User: The target is the ribosomal protein S18 acetylase RimI-like enzyme from Alphaproteobacteria.
Target sequence: MPLAVRLLLEGEIETFRRIRLEALHREPASFASSAADWEAAPPDDWRRRLAIGPVAVAFRDEEPVGLMGLIPEGGRRMAHRGTLVMVYVRREERGAGLASRLLATVAAAGEALGIRQIELHASVENPTALGFYRREGFVEVGRMPAAFIHDGREIGEVVMVRQAP
Starting nanobody, numbered sequentially along the chain: QVQLQESGGGLVQAGGSLRLSCAASGSILSNTNYGWYRQAPGKQRELVAHSPVRRPSEYADSVKGRFTISRDNAKNTVYLQMNSLKPEDTAVYYCNAQIGGYGNDFIDYWGQGTQVTVSS

Computed backbone of the complex, before any changes:
Amino acid sequence: MPLAVRLLLEGEIETFRRIRLEALHREPASFASSAADWEAAPPDDWRRRLAIGPVAVAFRDEEPVGLMGLIPEGGRRMAHRGTLVMVYVRREERGAGLASRLLATVAAAGEALGIRQIELHASVENPTALGFYRREGFVEVGRMPAAFIHDGREIGEVVMVRQAP
Amino acid sequence: QVQLQESGGGLVQAGGSLRLSCAASGSILSNTNYGWYRQAPGKQRELVAHSPVRRPSEYADSVKGRFTISRDNAKNTVYLQMNSLKPEDTAVYYCNAQIGGYGNDFIDYWGQGTQVTVSS
Repeated sequence: MPLAVRLLLEGEIETFRRIRLEALHREPASFASSAADWEAAPPDDWRRRLAIGPVAVAFRDEEPVGLMGLIPEGGRRMAHRGTLVMVYVRREERGAGLASRLLATVAAAGEALGIRQIELHASVENPTALGFYRREGFVEVGRMPAAFIHDGREIGEVVMVRQAP
Repeated sequence: QVQLQESGGGLVQAGGSLRLSCAASGSILSNTNYGWYRQAPGKQRELVAHSPVRRPSEYADSVKGRFTISRDNAKNTVYLQMNSLKPEDTAVYYCNAQIGGYGNDFIDYWGQGTQVTVSS
């Protein structure tokens, strides 16, 4: 049963929708958006979000099981920067190095766009993800105590950065 | 918080032109992905044009060659130039700003909309 990781093509909207909604349903505390928000979104919203920047997806036998996206900064003085978003690997698929392969794939796509510095915002309540990011060379640069609200509770975030060697 | 304010809508004869503006204020990031949507009565809202941060602008097939999205990042303003207008372009036009990087996700901001009416 082959595992593959690759960038999504511009027209692969349904693949994107499937794995994105899975992530929102299965790990709602990890994202600022809710599954309900995205289920209600018109089809054009999915196309537009896929167009913002590179999205890598992990597959098992053609079934999407994880994703990561990278959003480039727009200003010319910040063109070397990008932000990692939509980080998710299906729980049953963890431990097989898919998160590392997803990150390597979007980082390589980012490098082709001139991105040499990747930042992210991770929940303080997810020590497994924070551990993964540290192992991948991300360093904490700050904290937002109340980054968003989930179920009436403030969720804090750590801001982490990785610079290319 | 981001606020979006559209302007430039109105009544125009078929074949005419309008230029919509969307001024963004508040905590705007340079990675903002602006889009224009429209919604005609009884129809679902549809994407008309969008300007991804580092990719070519994209358009709905129904407006290709007639509409042009452009942006002025220094002014935090996005424009929609609408030429060769047709009665079927009649709709409320909405500006949207999509900003990523918060909460492992994207955040959408919407304007209030501006009416465009194309008379035959």

Advisor: Every structure and binding effect here is predicted from modelled interfaces, not measured.

User: Would a design with His50→Trp in CDR2 and Gln98→Asp in CDR3 outcompete the starting nanobody?

Advisor: Plausibly not; their predicted binding is evenly matched. Trp50 keeps histidine's contact with target Arg48 and reaches Ala51. Asp98 trades packing on target Arg49 and Ile52 for a salt bridge to Arg49. Binder Asn33 loses its backbone hydrogen bond to target Arg48, so gains and losses may cancel. The starting nanobody remains the template for further mutations.

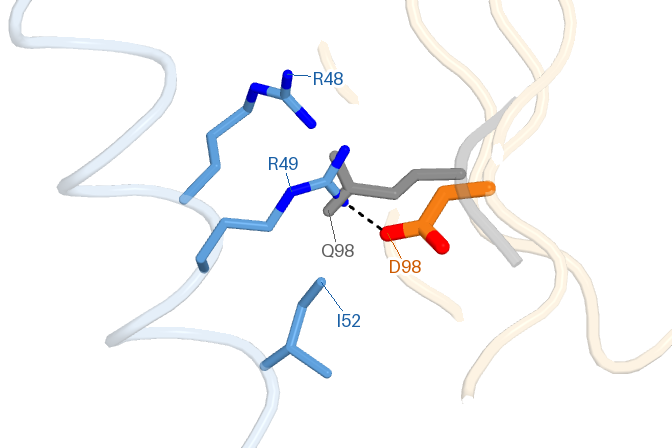
Gln98→Asp beside target Arg48, Arg49 and Ile52, with the old side chain gray, the new one orange and target residues blue. Here and below, any dashes link polar atoms that lie close in one sampled model; a bond that most other predictions lack is treated as absent in the text.

User: Is binding gained or reduced with Asp105→Phe in CDR3?

Advisor: Sharply reduced, in the prediction. Asp105 forms a salt bridge with target Arg20 and hydrogen bonds with Ala32 and Ser33. A phenyl ring can supply neither, which probably explains the loss, though this design has no reliable modelled placement to inspect. Asp105 stays.

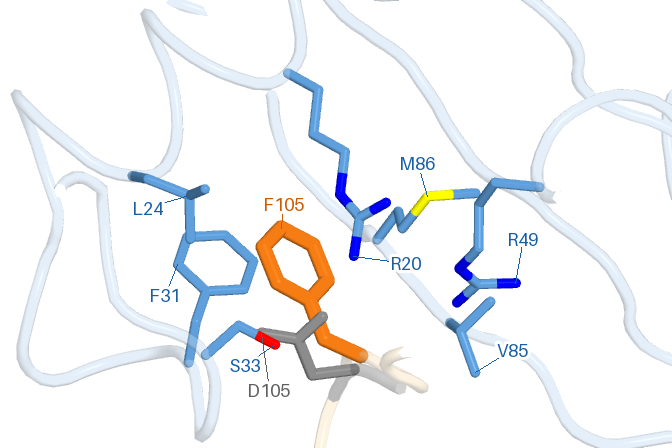
Asp105→Phe with target Arg20, Phe31 and Ser33.

User: Would Gly103→Lys in CDR3 compromise the hold on the target?

Advisor: Unlikely; the predicted hold stays about the same. Lysine retains glycine's backbone hydrogen bonds to target Ala32 and Glu157, adds one to Ala29, and lies against Phe31, Ala32 and Phe148. There appears to be room for a side chain, but these extra contacts bring no clear benefit. The template is unchanged.

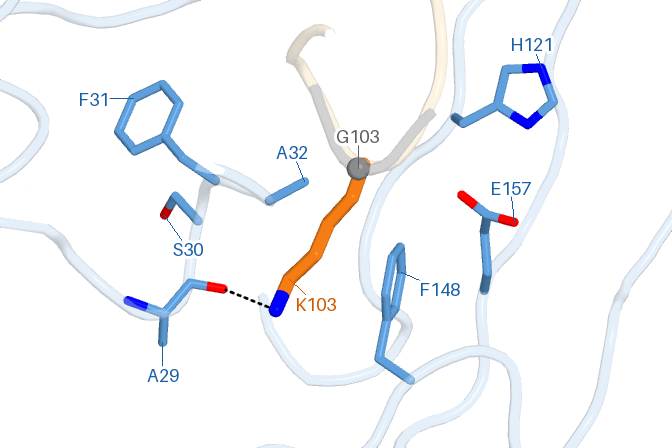
Gly103→Lys with target Ala29, Phe31, Ala32 and Phe148.

User: What's the binding verdict on Leu29→Arg in CDR1?

Advisor: Favorable: stronger predicted binding. Leucine makes no lasting contact, whereas arginine forms salt bridges with target Glu73 and Glu119. Its length and positive charge seem well suited to this acidic patch. Arg29 joins the template.

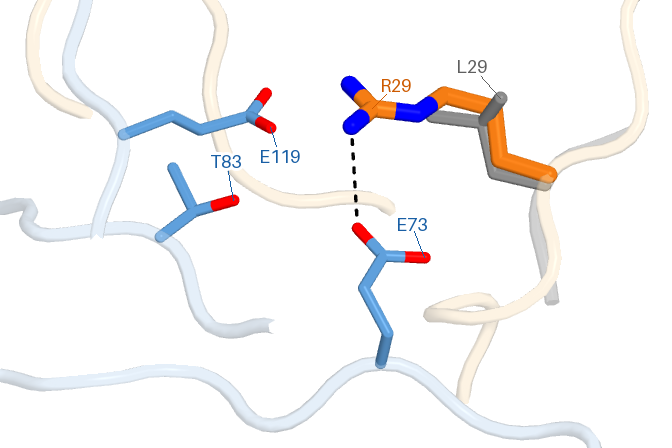
Leu29→Arg with target Glu73, Thr83 and Glu119.

User: Does Arg54→Gly in CDR2 raise, lower or preserve binding?

Advisor: It lowers predicted binding. Arg54 rests on target Pro72 and hydrogen-bonds to the backbones of Glu73, Ala79 and Leu113; glycine keeps none of this. Binder Ser30 and Asn31 also lose contacts, suggesting that the arginine helps seat neighboring CDR1. Arg54 stays.

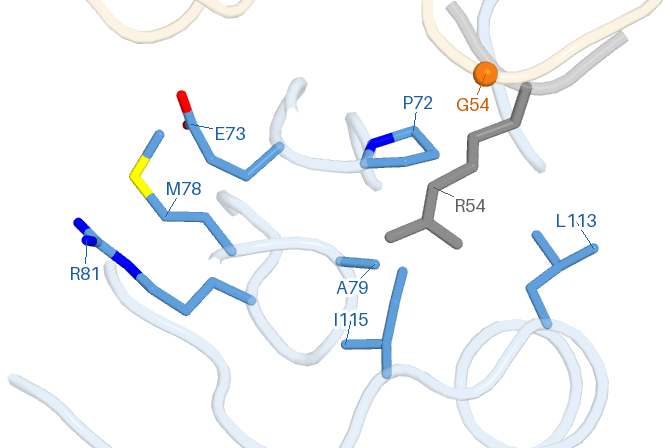
Arg54→Gly with target Pro72, Glu73, Ala79 and Leu113.

User: True or false: His50→Asp in CDR2 with Phe106→Glu in CDR3 changes binding very little.

Advisor: True, as predicted. Asp50 only grazes target Arg48, which histidine leans on. Phe106 covers target Ile52, Ile71, Val85 and Met86, while glutamate keeps just Ile71. New backbone hydrogen bonds, from binder Tyr34 to target Arg48 and binder Asn104 to target His121, may compensate for the lost hydrophobic packing. Neither mutation is kept.

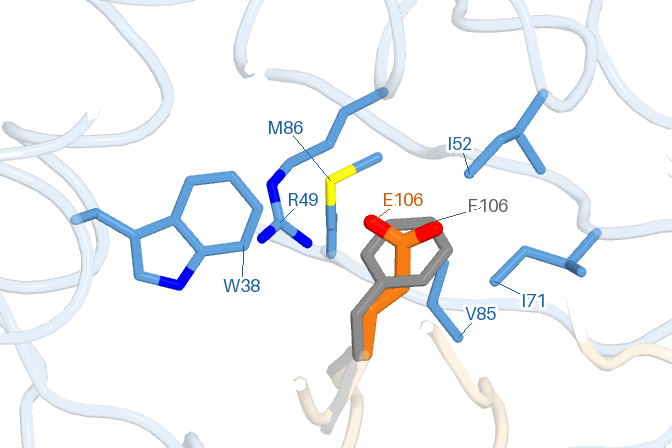
Phe106→Glu with target Ile52, Ile71, Val85 and Met86.

User: Would Asn31→Arg in CDR1 with Asn104→Ser in CDR3 outcompete the template?

Advisor: No, it is predicted to lose badly. Asn31 hydrogen-bonds to target Glu73, and Asn104 to the backbones of Met86 and Val87. Arginine may be too bulky and serine too short to replace them, but the design's position on the target is uncertain and neither mutation can be blamed alone. Both asparagines stay.

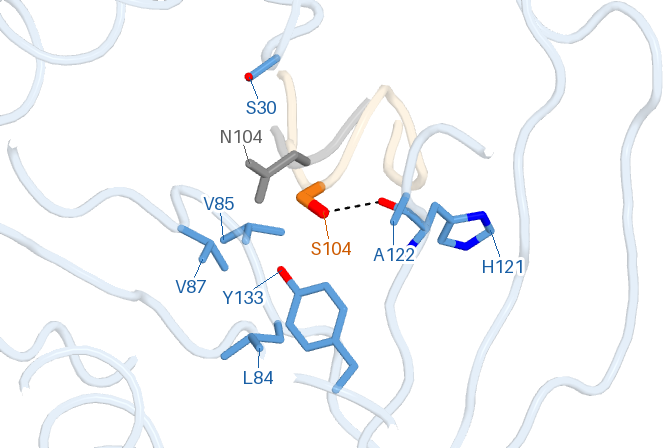
Asn104→Ser with target Ser30, Val85, Val87 and His121.

User: Is binding gained or reduced with Val53→Ile in CDR2?

Advisor: Gained, according to the prediction. Valine merely brushes the target's Pro72–Gly74 stretch, whereas isoleucine settles against Pro72. The extra carbon probably closes a small gap while preserving the branched shape. Ile53 enters the template.

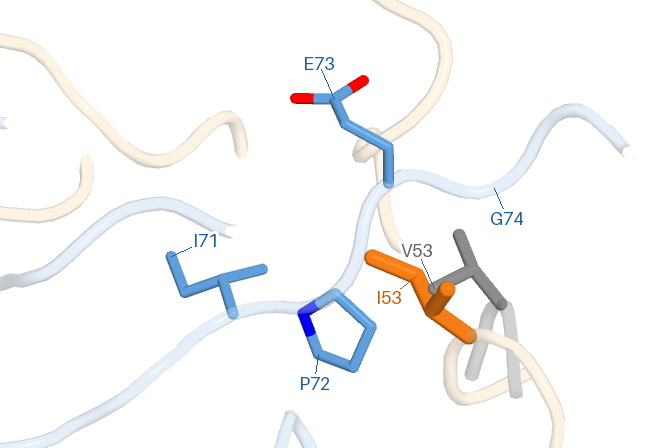
Val53→Ile with target Pro72, Glu73 and Gly74.

User: Would Pro52→Thr in CDR2 compromise the hold?

Advisor: Unlikely; the modelled hold is much the same. Proline skims target Ala51, while threonine meets target Ile52. Binder Ile53 shifts from target Pro72 to Gly74, and binder Arg55 loses its hydrogen bond to Ala51. The loop seems to exchange contacts without net benefit, so Pro52 stays.

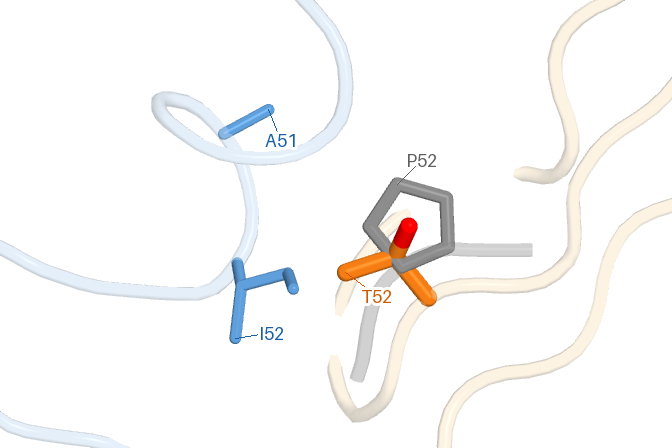
Pro52→Thr with target Ala51 and Ile52.

User: What's the verdict on Gln98→Leu with Gly100→Ala, both in CDR3?

Advisor: Favorable: binding is predicted to strengthen. Gln98 lies against target Arg48 and Ile52, and leucine against Arg48 and Arg49, whose long stems offer nonpolar surface. Ala100 puts a methyl on target Ile71, which glycine hardly reaches. Better hydrophobic fit is a plausible reason, though the credit cannot be divided. The template takes both.

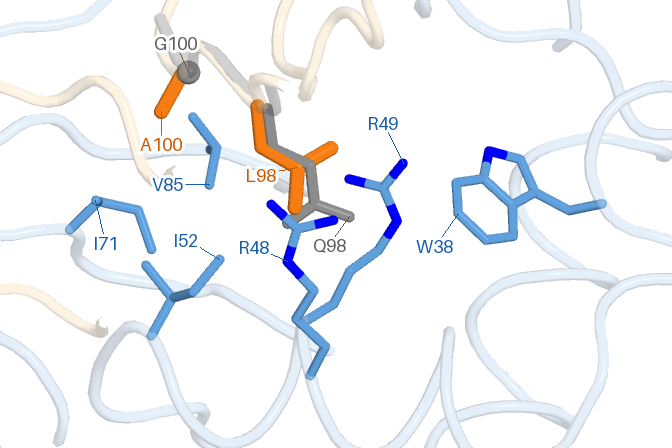
Gln98→Leu and Gly100→Ala with target Arg48, Arg49, Ile52 and Ile71.

User: Do Ser30→Leu and Asn33→Leu in CDR1 together raise, lower or preserve binding?

Advisor: They lower it, in the prediction. Binder Ser30 hydrogen-bonds to target Glu73 and Gly74; leucine gives this up to touch Met78. Leu33 keeps asparagine's contacts with target Arg48 and Ile52. Binder Arg29 also loses its salt bridges, and Asn31 a hydrogen bond to Glu73. Disruption of this polar network is the likely cause, although neither mutation is isolated. Both are dropped.

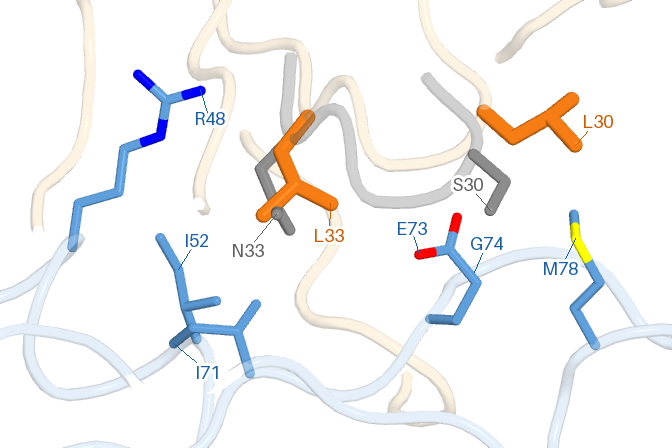
Ser30→Leu and Asn33→Leu with target Arg48, Ile52, Glu73, Gly74 and Met78.

User: True or false: Arg55→Met in CDR2 with Tyr102→Phe in CDR3 changes binding very little.

Advisor: True, by prediction. Methionine gives up arginine's salt bridge with target Glu10 and hydrogen bond to Ala51. Either ring at 102 only skirts target Ala32 and Glu157. New contacts elsewhere, including binder Tyr37 against target Arg48, may offset the losses. The template stands.

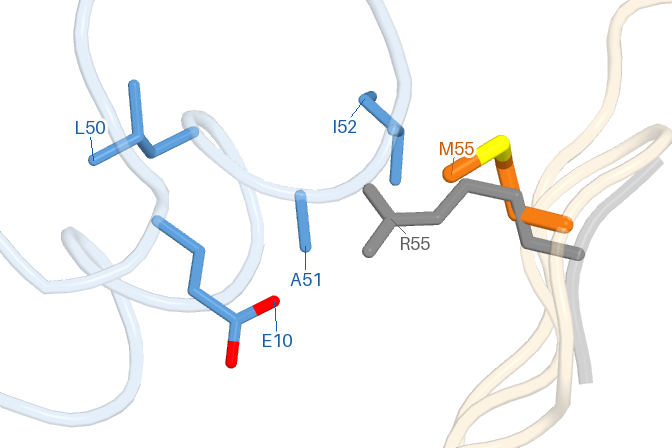
Arg55→Met with target Glu10, Ala51 and Ile52.

User: Would Gly103→Leu with Asp108→Ser, both in CDR3, outcompete the template?

Advisor: Yes, it is predicted to. Leu103 loses glycine's backbone bond to target Glu157 but keeps the one to Ala32, and nestles among target Ser30, Phe31, Ala122, Ser123 and Phe148. Ser108 gives up aspartate's salt bridge with target Arg49, while binder Tyr37, Leu47 and Asn96 gain contacts at target Asp44 and Arg48. Filling the pocket may help, but lysine there brings no gain, so the credit belongs to the pair. Both join the template.

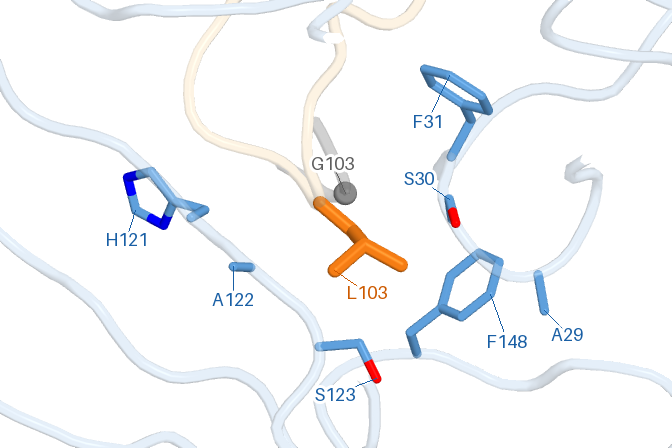
Gly103→Leu with target Ser30, Phe31, Ala122, Ser123 and Phe148.

User: Is binding gained or reduced with Asn104→Leu and Asp105→Gln in CDR3?

Advisor: Greatly reduced, as modelled. Leu104 keeps its main-chain bonds but lacks the amide that bonds to the backbones of target Ser30, Met86 and Val87. Gln105 turns the salt bridge with target Arg20 into a hydrogen bond and loses those to Ala32 and Ser33. Binder Leu103 also loses its bond to Ala32. This tip probably needs precisely placed polar groups, so Asn104 and Asp105 stay.

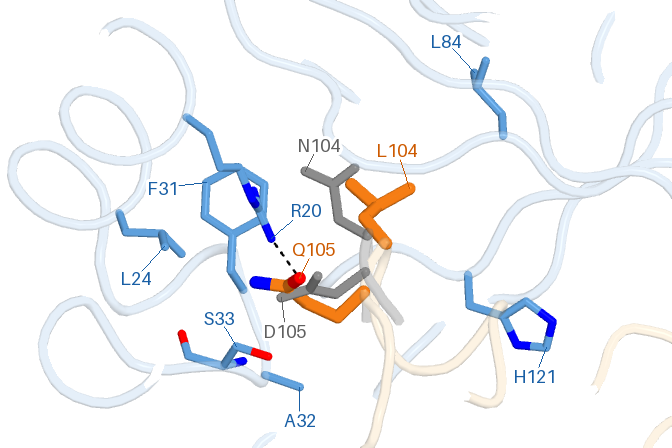
Asn104→Leu and Asp105→Gln with target Arg20, Phe31, Ala32, Ser33 and His121.

User: Would Tyr102→Phe with Ile107→Val in CDR3 compromise the hold?

Advisor: Unlikely; the hold is expected to stay about the same. Position 102 remains at the fringe with either ring. Ile107 rests on target Ala32 and Ser33, while the shorter valine just grazes Ala32, suggesting that this packing contributes little. Neither mutation is adopted.

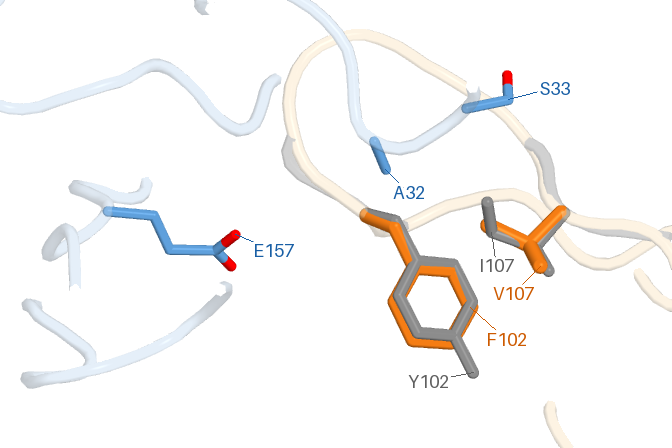
Tyr102→Phe and Ile107→Val with target Ala32, Ser33 and Glu157.

User: What's the verdict on Leu103→Gln in CDR3?

Advisor: Indifferent: no real change in predicted binding. Glutamine loses leucine's packing on target Ser30, Phe31 and Ala32, but keeps Ala122, Ser123, Phe148 and the backbone bond to Ala32. The pocket apparently accepts a polar side chain of similar size. Leu103 stays.

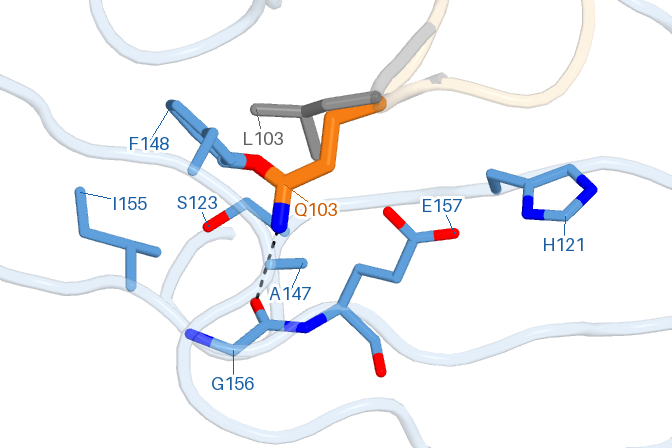
Leu103→Gln with target His121, Ser123 and Phe148.

User: Which design is best overall, and what does this target want from a binder?

Advisor: The best carries Leu29→Arg, Val53→Ile, Gln98→Leu, Gly100→Ala, Gly103→Leu and Asp108→Ser. It is predicted to bind far better than the start, with a confidently modelled interface.
Its sequence: QVQLQESGGGLVQAGGSLRLSCAASGSIRSNTNYGWYRQAPGKQRELVAHSPIRRPSEYADSVKGRFTISRDNAKNTVYLQMNSLKPEDTAVYYCNALIAGYLNDFISYWGQGTQVTVSS

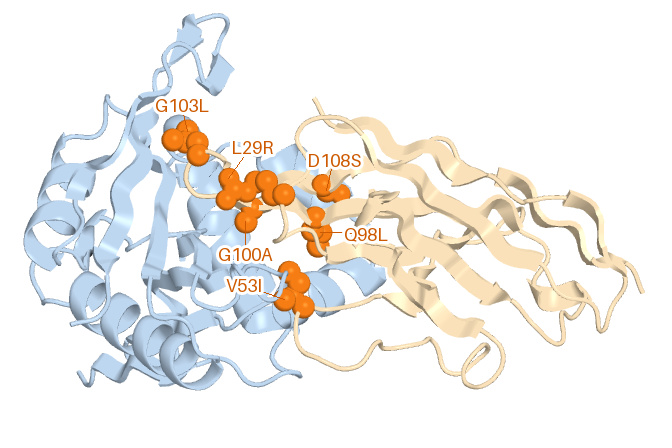
The final complex, with the target pale blue, the binder pale orange and side chains that differ from the start as orange spheres.

The predictions favor polar anchors in CDR3: Asp105 against target Arg20 and Ser33, and probably Asn104 against the Met86–Val87 backbone. Around target Glu73, they favor binder Arg29 for salt bridges, small hydrogen-bonding residues at binder 30 and 31, and Arg54 reaching the target's backbone. Framework Tyr37 and Leu47 meet the target helix bearing Asp44 and Arg48 but are never mutated.

Around these anchors, the predictions favor modest nonpolar additions: Ile53 on target Pro72, Leu98 paired with Ala100 near target Arg49 and Ile71, and leucine or glutamine at 103 alongside Ser108. Binder positions 50, 52, 55, 102, 106 and 107 tolerate the replacements tried, mostly in pairs. What the predictions disfavor is stripping away Arg54 or trading the CDR1 and CDR3 hydrogen-bond networks for hydrophobic bulk.